The binder covers a mostly helical surface of a DUF5069 domain-containing protein, where aromatic side chains lie among charged and polar ones, with short loops at the edges.

Target: MSVPCSPKDKLEGILWLPRMLDKARKHGEGTLHEDYHPNLGKGHDERCCKFLKVRYADVVEQIDQGLTNSEMVDWCFENGRRPDEFDIEMWNAYISKLGTMDENQGFAEYVQKRKDAYGISNRDDIVTFFHLIEKDEGRLD

Starting antibody Fv: VH: EVKLHQSGAELVNPGASVKISCKAPGYTFTDNLMEWVKQRPGHGLEWIGEIMPGINLINYNEKFKDKATFTADTSSNTAYMQLSSLTSDDSAVYYCAKYPYDYWGQGTTVTVSS VL: DIELTQSPSSMYASLGERVTITCKASQDVNSRLNWFQQKPGKSPKTLIYHADKLADGVPSRFSGSGSGQDYSLIISSLEFEDMGIYYCLQTRIYPETFGGGTKLELK

Computed backbone of the complex, before any changes:
Amino acid sequence: MSVPCSPKDKLEGILWLPRMLDKARKHGEGTLHEDYHPNLGKGHDERCCKFLKVRYADVVEQIDQGLTNSEMVDWCFENGRRPDEFDIEMWNAYISKLGTMDENQGFAEYVQKRKDAYGISNRDDIVTFFHLIEKDEGRLD
Amino acid sequence: EVKLHQSGAELVNPGASVKISCKAPGYTFTDNLMEWVKQRPGHGLEWIGEIMPGINLINYNEKFKDKATFTADTSSNTAYMQLSSLTSDDSAVYYCAKYPYDYWGQGTTVTVSS
Amino acid sequence: DIELTQSPSSMYASLGERVTITCKASQDVNSRLNWFQQKPGKSPKTLIYHADKLADGVPSRFSGSGSGQDYSLIISSLEFEDMGIYYCLQTRIYPETFGGGTKLELK
């Protein structure tokens, strides 16, 4: 059983997309760690699908037919929409910065609460939801 | 005072299920952690668990893991808690609250008939 | 689970009196301790966050102190509307846990 690839990975410049595809592929192969199963197609997977105007179920169906990541992004662009450079910039800025201070402190409070529970309350280098994922999955020391 | 609106009181039979709603129109629902709490007379307050609606991350108190199920509908800004296989021990007032507990729902009384 | 022990379990106090309620945790909760008030038939109302931070709209006669395992809620000059039950809550260690409550009644 394995963890998904980093949320920081990009496919056609789009953050999270490689991770969403990797989770779906590993799940279909029976190699995805069970902790990830309840959230498949939800949360950021759902947001990523909305961004591309595709349905998560259809993405899974194509992966099960054997499409590679390159073929999957082409499929999403054909069957959903192709975001322009500005769309991608906005998506990447939004998703990578969740947990920083802004008008809504809810994600920042959530990140701090998880840090407290993990015993890392004083790690000032762990600020965003992506930082938590990287720490939890062993890509950040 | 109360910014969270919960569904009304429930009188239910043993073994049934109930689904309590918590509507959150006064803040950004997807980006704030929602807490669920049980209060019984003489037993104080118990934390049931929490959901982060925007990323659908859920953490249950192990005591309630087989009793409660959290869901959320981000299009209607509503969180739900389903309680299953009800017994008399489930008779209580149930609250939703926004972390860091600055807003509480008015409570939903569940009464399991004997 | 973290056990929170509140003292006293109940008390009587006079208007204008300084009231102190304590909460002792079975383990260090690193100031992740909240205080809230509940009046009969009402939902809880949070007074203090993170041991010593006053919630918005809460009168300045309320304050909190403490660290580690030992925390206090202080009402500097009791008002009639302060009657009710006071609870502490720790949010550092899952599962989150509540104290048993302190009932505050007018003398």
């Amino acid at each position: 059983m394995s963890v998904p690839c980093s949320p920081k990975d990009k496919l056609e410049g789009i953050l999270w997309l490689p991770r969403m595809l990797d989770k779906a592929r590993k799940h279909g192969e029976g190699t995805l760690h069970e902790d990830y199963h309840p959230n498949l197609g939800k949360g950021h997977d759902e947001r990523c699908c909305k961004f591309l105007k595709v349905r998560y179920a259809d993405v899974v169906e194509q992966i099960d037919q054997g499409l590679t990541n390159s073929e999957m992004v082409d499929w999403c662009f054909e069957n959903g929409r192709r975001p322009d450079e500005f769309d991608i910039e906005m998506w990447n800025a939004y998703i990578s910065k969740l947990g920083t201070m802004d008008e809504n402190q809810g994600f920042a409070e959530y990140v701090q609460k998880r840090k407290d529970a993990y015993g890392i309350s004083n790690r000032d280098d762990i600020v965003t939801f992506f930082h938590l994922i990287e720490k939890d999955e062993g890509r950040l020391d | 005072e109360v910014k969270l609106h919960q569904s009304g009181a429930e009188l239910v039979n043993p073994g049934a299920s109930v689904k309590i709603s918590c509507k959150a129109p006064g803040y950004t629902f997807t980006d704030n952690l929602m807490e669920w709490v049980k209060q019984r007379p003489g037993h104080g307050l118990e934390w049931i668990g929490e959901i982060m609606p925007g990323i659908n991350l859920i953490n249950y108190n192990e005591k309630f893991k087989d009793k409660a199920t959290f869901t959320a509908d981000t299009s209607s800004n509503t969180a739900y808690m389903q309680l299953s296989s009800l017994t008399s021990d489930d008779s209580a007032v149930y609250y939703c609250a926004k972390y860091p507990y600055d807003y509480w729902g008015q409570g939903t009384t569940v009464t399991v008939s004997s | 689970d973290i056990e929170l022990t509140q003292s006293p379990s109940s008390m009587y106090a006079s208007l204008g009196e300084r009231v102190t309620i304590t909460c002792k945790a079975s383990q260090d909760v690193n100031s992740r301790l909240n205080w809230f008030q509940q009046k009969p038939g009402k939902s809880p109302k949070t007074l203090i966050y993170h041991a010593d931070k006053l919630a918005d709209g809460v009168p300045s006669r309320f304050s909190g102190s403490g660290s580690g395992q030992d925390y206090s809620l202080i009402i500097s000059s009791l008002e009639f509307e302060d009657m009710g039950i006071y609870y502490c809550l720790q949010t550092r260690i899952y599962p989150e846990t509540f104290g048993g409550g302190t009932k505050l009644e007018l003398k």

All the structures and binding effects described here are computed, and none has been measured. Numbering runs sequentially along each chain. Binder residues are marked heavy or light, and the others belong to the target. Each design is made from, and compared with, the best one so far, called the baseline.

Problem: Heavy Leu33, in CDR-H1, rests against target Tyr110 and Lys113. What does the replacement L33I do?

Solution: It gives a predicted loss, and the complex can no longer be modelled reliably. Isoleucine branches closer to the backbone than leucine, which may spoil the fit.

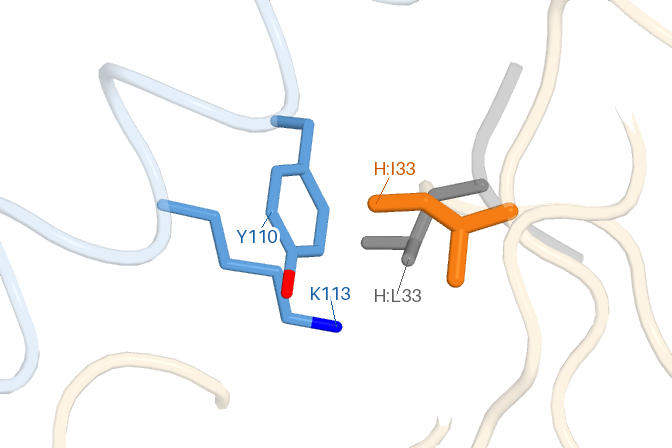
Heavy L33I, with the old side chain in gray, the new one in orange, and target Tyr110 and Lys113 in blue. Dashes in these pictures mark polar contacts in a single prediction; a bond that most other predictions lack is treated as absent in the text.

Problem: Light Arg32, in CDR-L1, lies against target Asp116 and forms a salt bridge with it. How does R32Y fare?

Solution: A loss is predicted, with no dependable binding arrangement. The likely cost is the positive charge that paired with the aspartate.

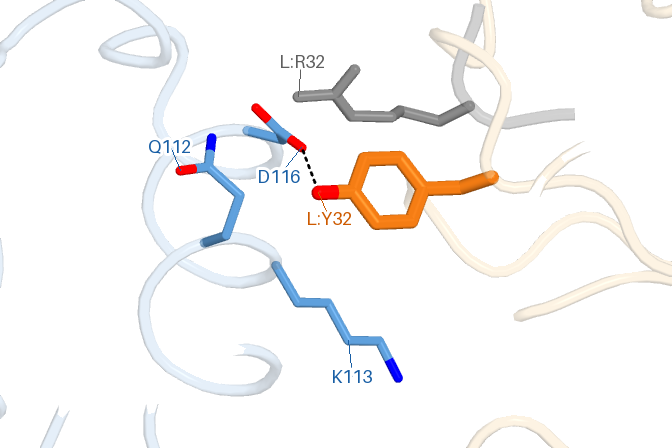
Light R32Y beside target Gln112, Lys113 and Asp116.

Problem: Light Tyr94, in CDR-L3, contacts target Lys113 and Ala117. What happens when Y94F removes its hydroxyl?

Solution: The result is a predicted loss. The binder's placement becomes uncertain, so we can only infer that the ring's polar tip matters.

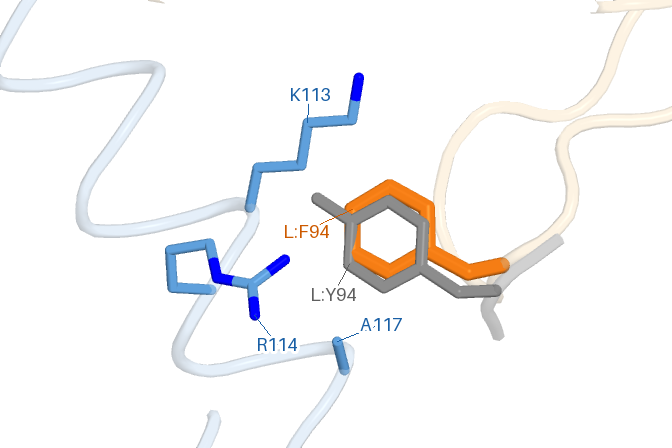
Light Y94F beside target Lys113, Arg114 and Ala117.

Problem: Heavy Tyr99, in CDR-H3, leans on target Glu109 and Lys113. What should we expect from Y99F?

Solution: This too is a predicted loss, without a trustworthy structure to inspect. A hydroxyl may suit these charged neighbours better than a bare ring.

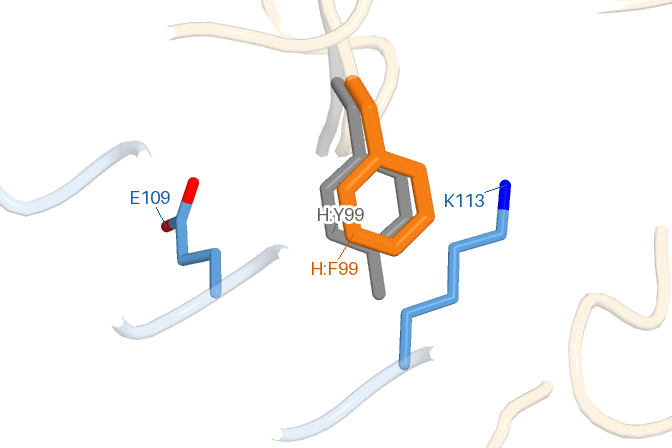
Heavy Y99F with target Glu109 and Lys113.

Problem: Heavy Pro100, also in CDR-H3, touches target Glu109. How does P100E compare?

Solution: It brings a predicted loss and leaves the binding geometry unresolved. The new carboxylate could repel Glu109, and removing proline could loosen the loop.

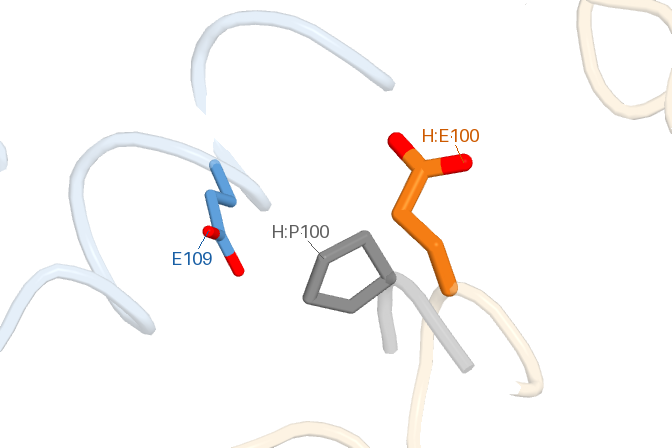
Heavy P100E with target Glu109.

Problem: Heavy Asn56, in CDR-H2, hydrogen-bonds to target Asn39 and sits against Lys42. What follows from N56D?

Solution: A predicted loss follows, and no reliable complex emerges. Despite the nearby lysine, a negative charge seems unwelcome, perhaps because the side chain can no longer donate a hydrogen bond. The starting design remains the baseline.

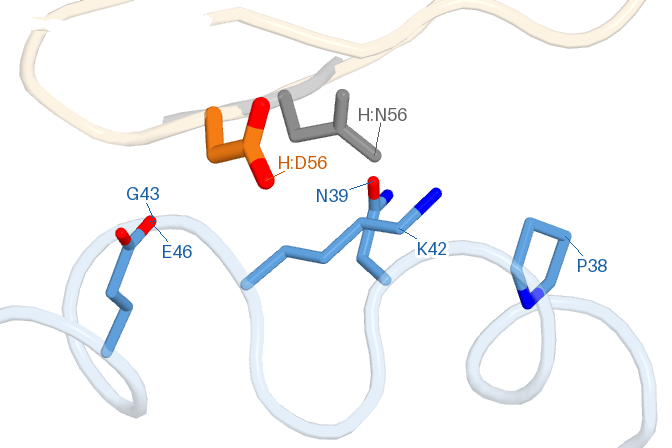
Heavy N56D near target Asn39, Lys42 and Glu46.

Problem: Heavy Ile55, in CDR-H2, nestles among target His44, Phe107, Tyr110 and Phe129. What does I55M do there?

Solution: It produces a large predicted gain and becomes the baseline. Methionine keeps His44, Phe107 and Phe129, trades Tyr110 for Gly43, and adds a backbone hydrogen bond to Asn39. Heavy Gly54 gains a backbone hydrogen bond to Arg47, while heavy Asp31 loses its salt bridge to that arginine and heavy Pro100 leaves Glu109. A flexible, unbranched side chain probably lets the loop settle better against the aromatic patch.

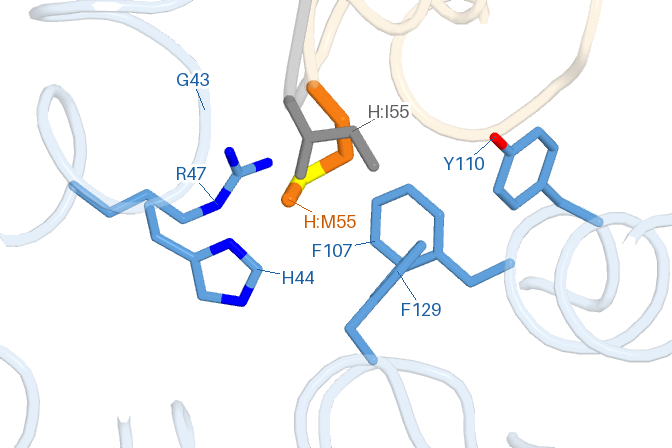
Heavy I55M among target Gly43, His44, Arg47, Phe107, Tyr110 and Phe129.

Problem: In this baseline, heavy Asn56 still hydrogen-bonds to target Asn39 and contacts Lys42. What comes of N56Y?

Solution: A gain is predicted, and the replacement joins heavy I55M in the baseline. Tyrosine lies against Lys42 and hydrogen-bonds to it, while a backbone hydrogen bond holds Asn39. Heavy Met55 loses its contact with Gly43. Unlike aspartate, tyrosine offers a broad, neutral surface with a polar tip, which plausibly suits both the lysine's hydrocarbon stem and its amine.

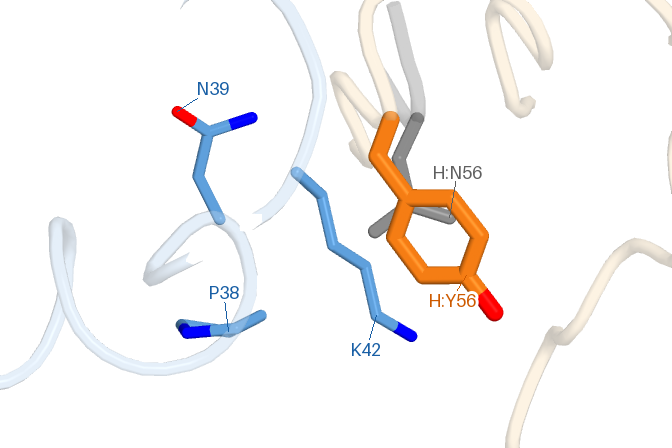
Heavy N56Y near target Pro38, Asn39 and Lys42.

Problem: Light Tyr94 now hydrogen-bonds to target Lys113 and touches Ala117. How does the larger ring of Y94W fare?

Solution: The design shows a predicted loss. Tryptophan keeps Ala117 and reaches Arg114 but gives up the bond to Lys113. Elsewhere, heavy Thr28 engages Asn104 and heavy Glu35 forms a salt bridge with Lys113, without making up the difference. Phenylalanine and tryptophan both lack the hydroxyl, which suggests that this group is what the position needs.

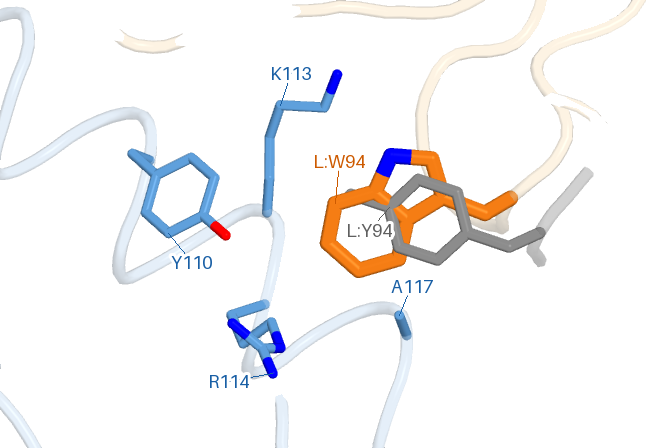
Light Y94W with target Tyr110, Lys113, Arg114 and Ala117.

Problem: Light Thr91, in CDR-L3, only grazes target Lys113. What difference does T91Y make?

Solution: Predicted binding is about the same, so the baseline stays. Tyrosine also just brushes the lysine, and its extra bulk apparently finds little to engage.

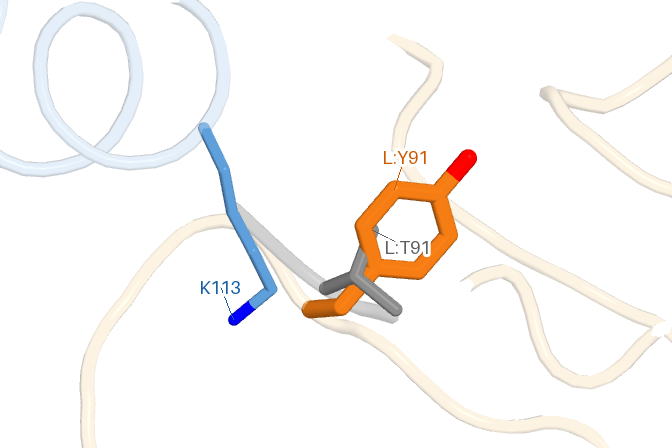
Light T91Y beside target Lys113.

Problem: Heavy Asp31, in CDR-H1, contacts target Asn104 and Phe107, and its backbone hydrogen-bonds to that of Phe107. What about lengthening it with D31E?

Solution: The prediction hardly moves, and the replacement is not kept. Glutamate preserves those contacts and adds a hydrogen bond to Asn104, while heavy Met55 regains Gly43. The new bond may do little more than replace one with water.

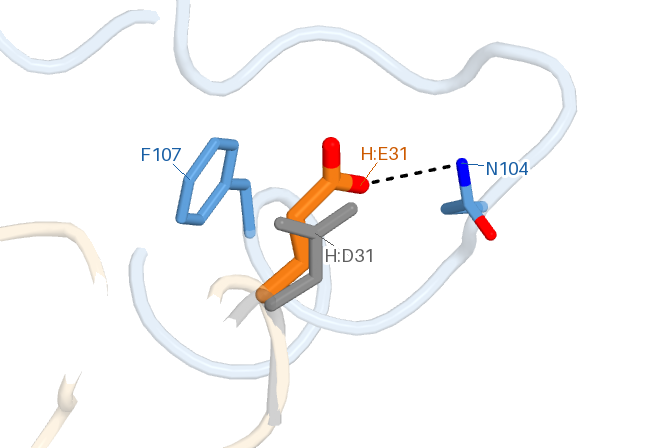
Heavy D31E with target Asn104 and Phe107.

Problem: Light Arg32 still rests on target Asp116 and pairs with its charge. How does R32K compare?

Solution: The two are roughly level in predicted binding, and arginine stays. Lysine retains the salt bridge without the close packing. Set beside the tyrosine result, this points to charge as the important feature.

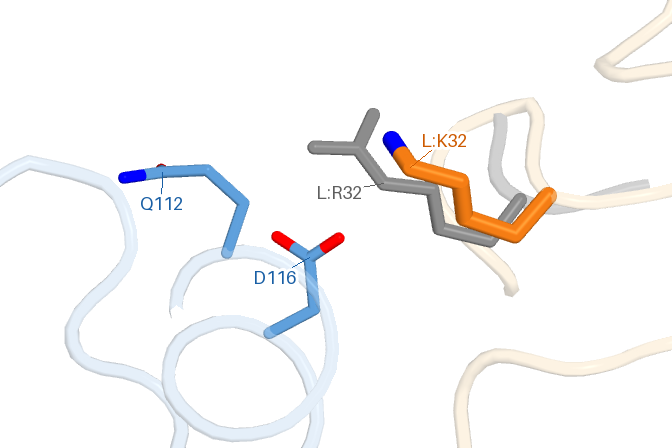
Light R32K near target Gln112 and Asp116.

Problem: Heavy Glu35, in CDR-H1, began with a salt bridge to target Lys113 but makes only marginal contact in the baseline. What does E35N do?

Solution: It leads to a predicted loss. Asparagine has no consistent contact with the target, although heavy Thr28 now touches and hydrogen-bonds to Asn104. The contacts alone do not explain the loss, but glutamate may help balance the lysine's charge from a distance.

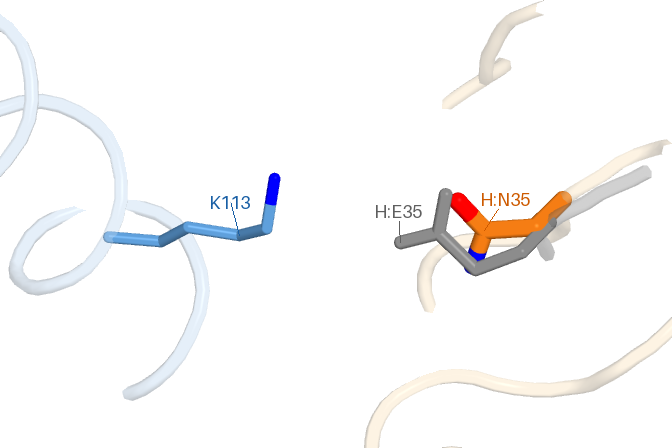
Heavy E35N beside target Lys113.

Problem: Heavy Asp31 lies against target Asn104 and Phe107, with a main-chain hydrogen bond to the latter. What if D31S shortens it?

Solution: No clear change is predicted, and the baseline holds. Serine touches both residues but loses the hydrogen bond, and heavy Met55 picks up Gly43. The negative charge appears dispensable here.

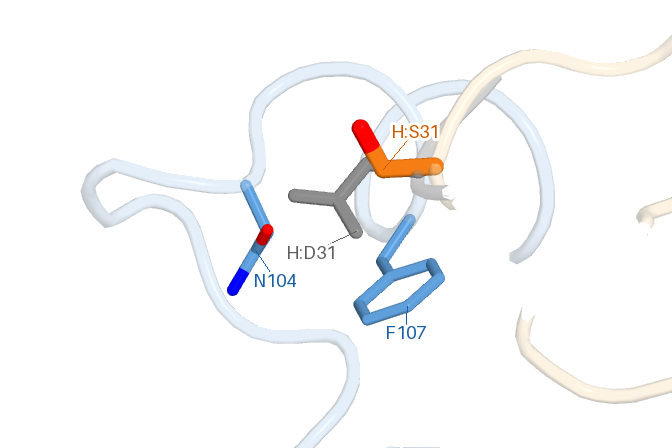
Heavy D31S with target Asn104 and Phe107.

Problem: Heavy D31N puts a neutral side chain of similar shape where aspartate meets target Asn104 and Phe107. What is the effect?

Solution: Predicted binding is essentially unchanged, so aspartate remains. Asparagine keeps both contacts and the backbone bond, heavy Met55 meets Gly43, and light Asn30 hydrogen-bonds to Ser121. This position seems to accept a range of polar side chains.

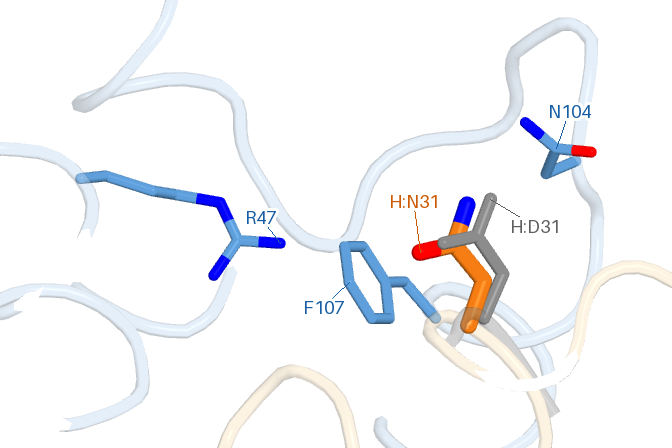
Heavy D31N near target Arg47, Asn104 and Phe107.

The best design overall is heavy I55M/N56Y, a large predicted gain over the start, with a confidently modelled interface.

Final sequence: VH: EVKLHQSGAELVNPGASVKISCKAPGYTFTDNLMEWVKQRPGHGLEWIGEIMPGMYLINYNEKFKDKATFTADTSSNTAYMQLSSLTSDDSAVYYCAKYPYDYWGQGTTVTVSS VL: DIELTQSPSSMYASLGERVTITCKASQDVNSRLNWFQQKPGKSPKTLIYHADKLADGVPSRFSGSGSGQDYSLIISSLEFEDMGIYYCLQTRIYPETFGGGTKLELK

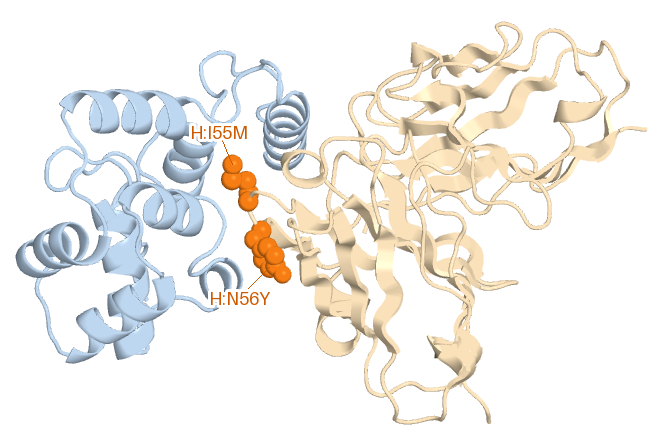
The final complex, with the target in pale blue, the binder in pale orange and the heavy I55M/N56Y side chains as orange spheres.

What, then, does this target want? The predictions favor a hydrophobic CDR-H2 against its aromatic patch, with flexible heavy Met55 on target His44, Phe107 and Phe129, and heavy Met52 and heavy Leu57 covering Tyr110. Beside them, they favor a neutral aromatic with a polar tip, heavy Tyr56, at target Lys42.

Around target Lys113, the favored arrangement combines acids (heavy Glu50, light Glu96 and, more loosely, heavy Glu35) with heavy Leu33 and the hydroxyl-bearing rings of heavy Tyr99 and light Tyr94. Target Asp116 is best matched by arginine or lysine at light position 32. Heavy position 31 and light position 91 tolerate the replacements tried, without predicted benefit.

The predictions argue against isoleucine at heavy position 33, acids at heavy positions 56 and 100, removing the tyrosine hydroxyls near Lys113, and neutralizing heavy Glu35 or light Arg32.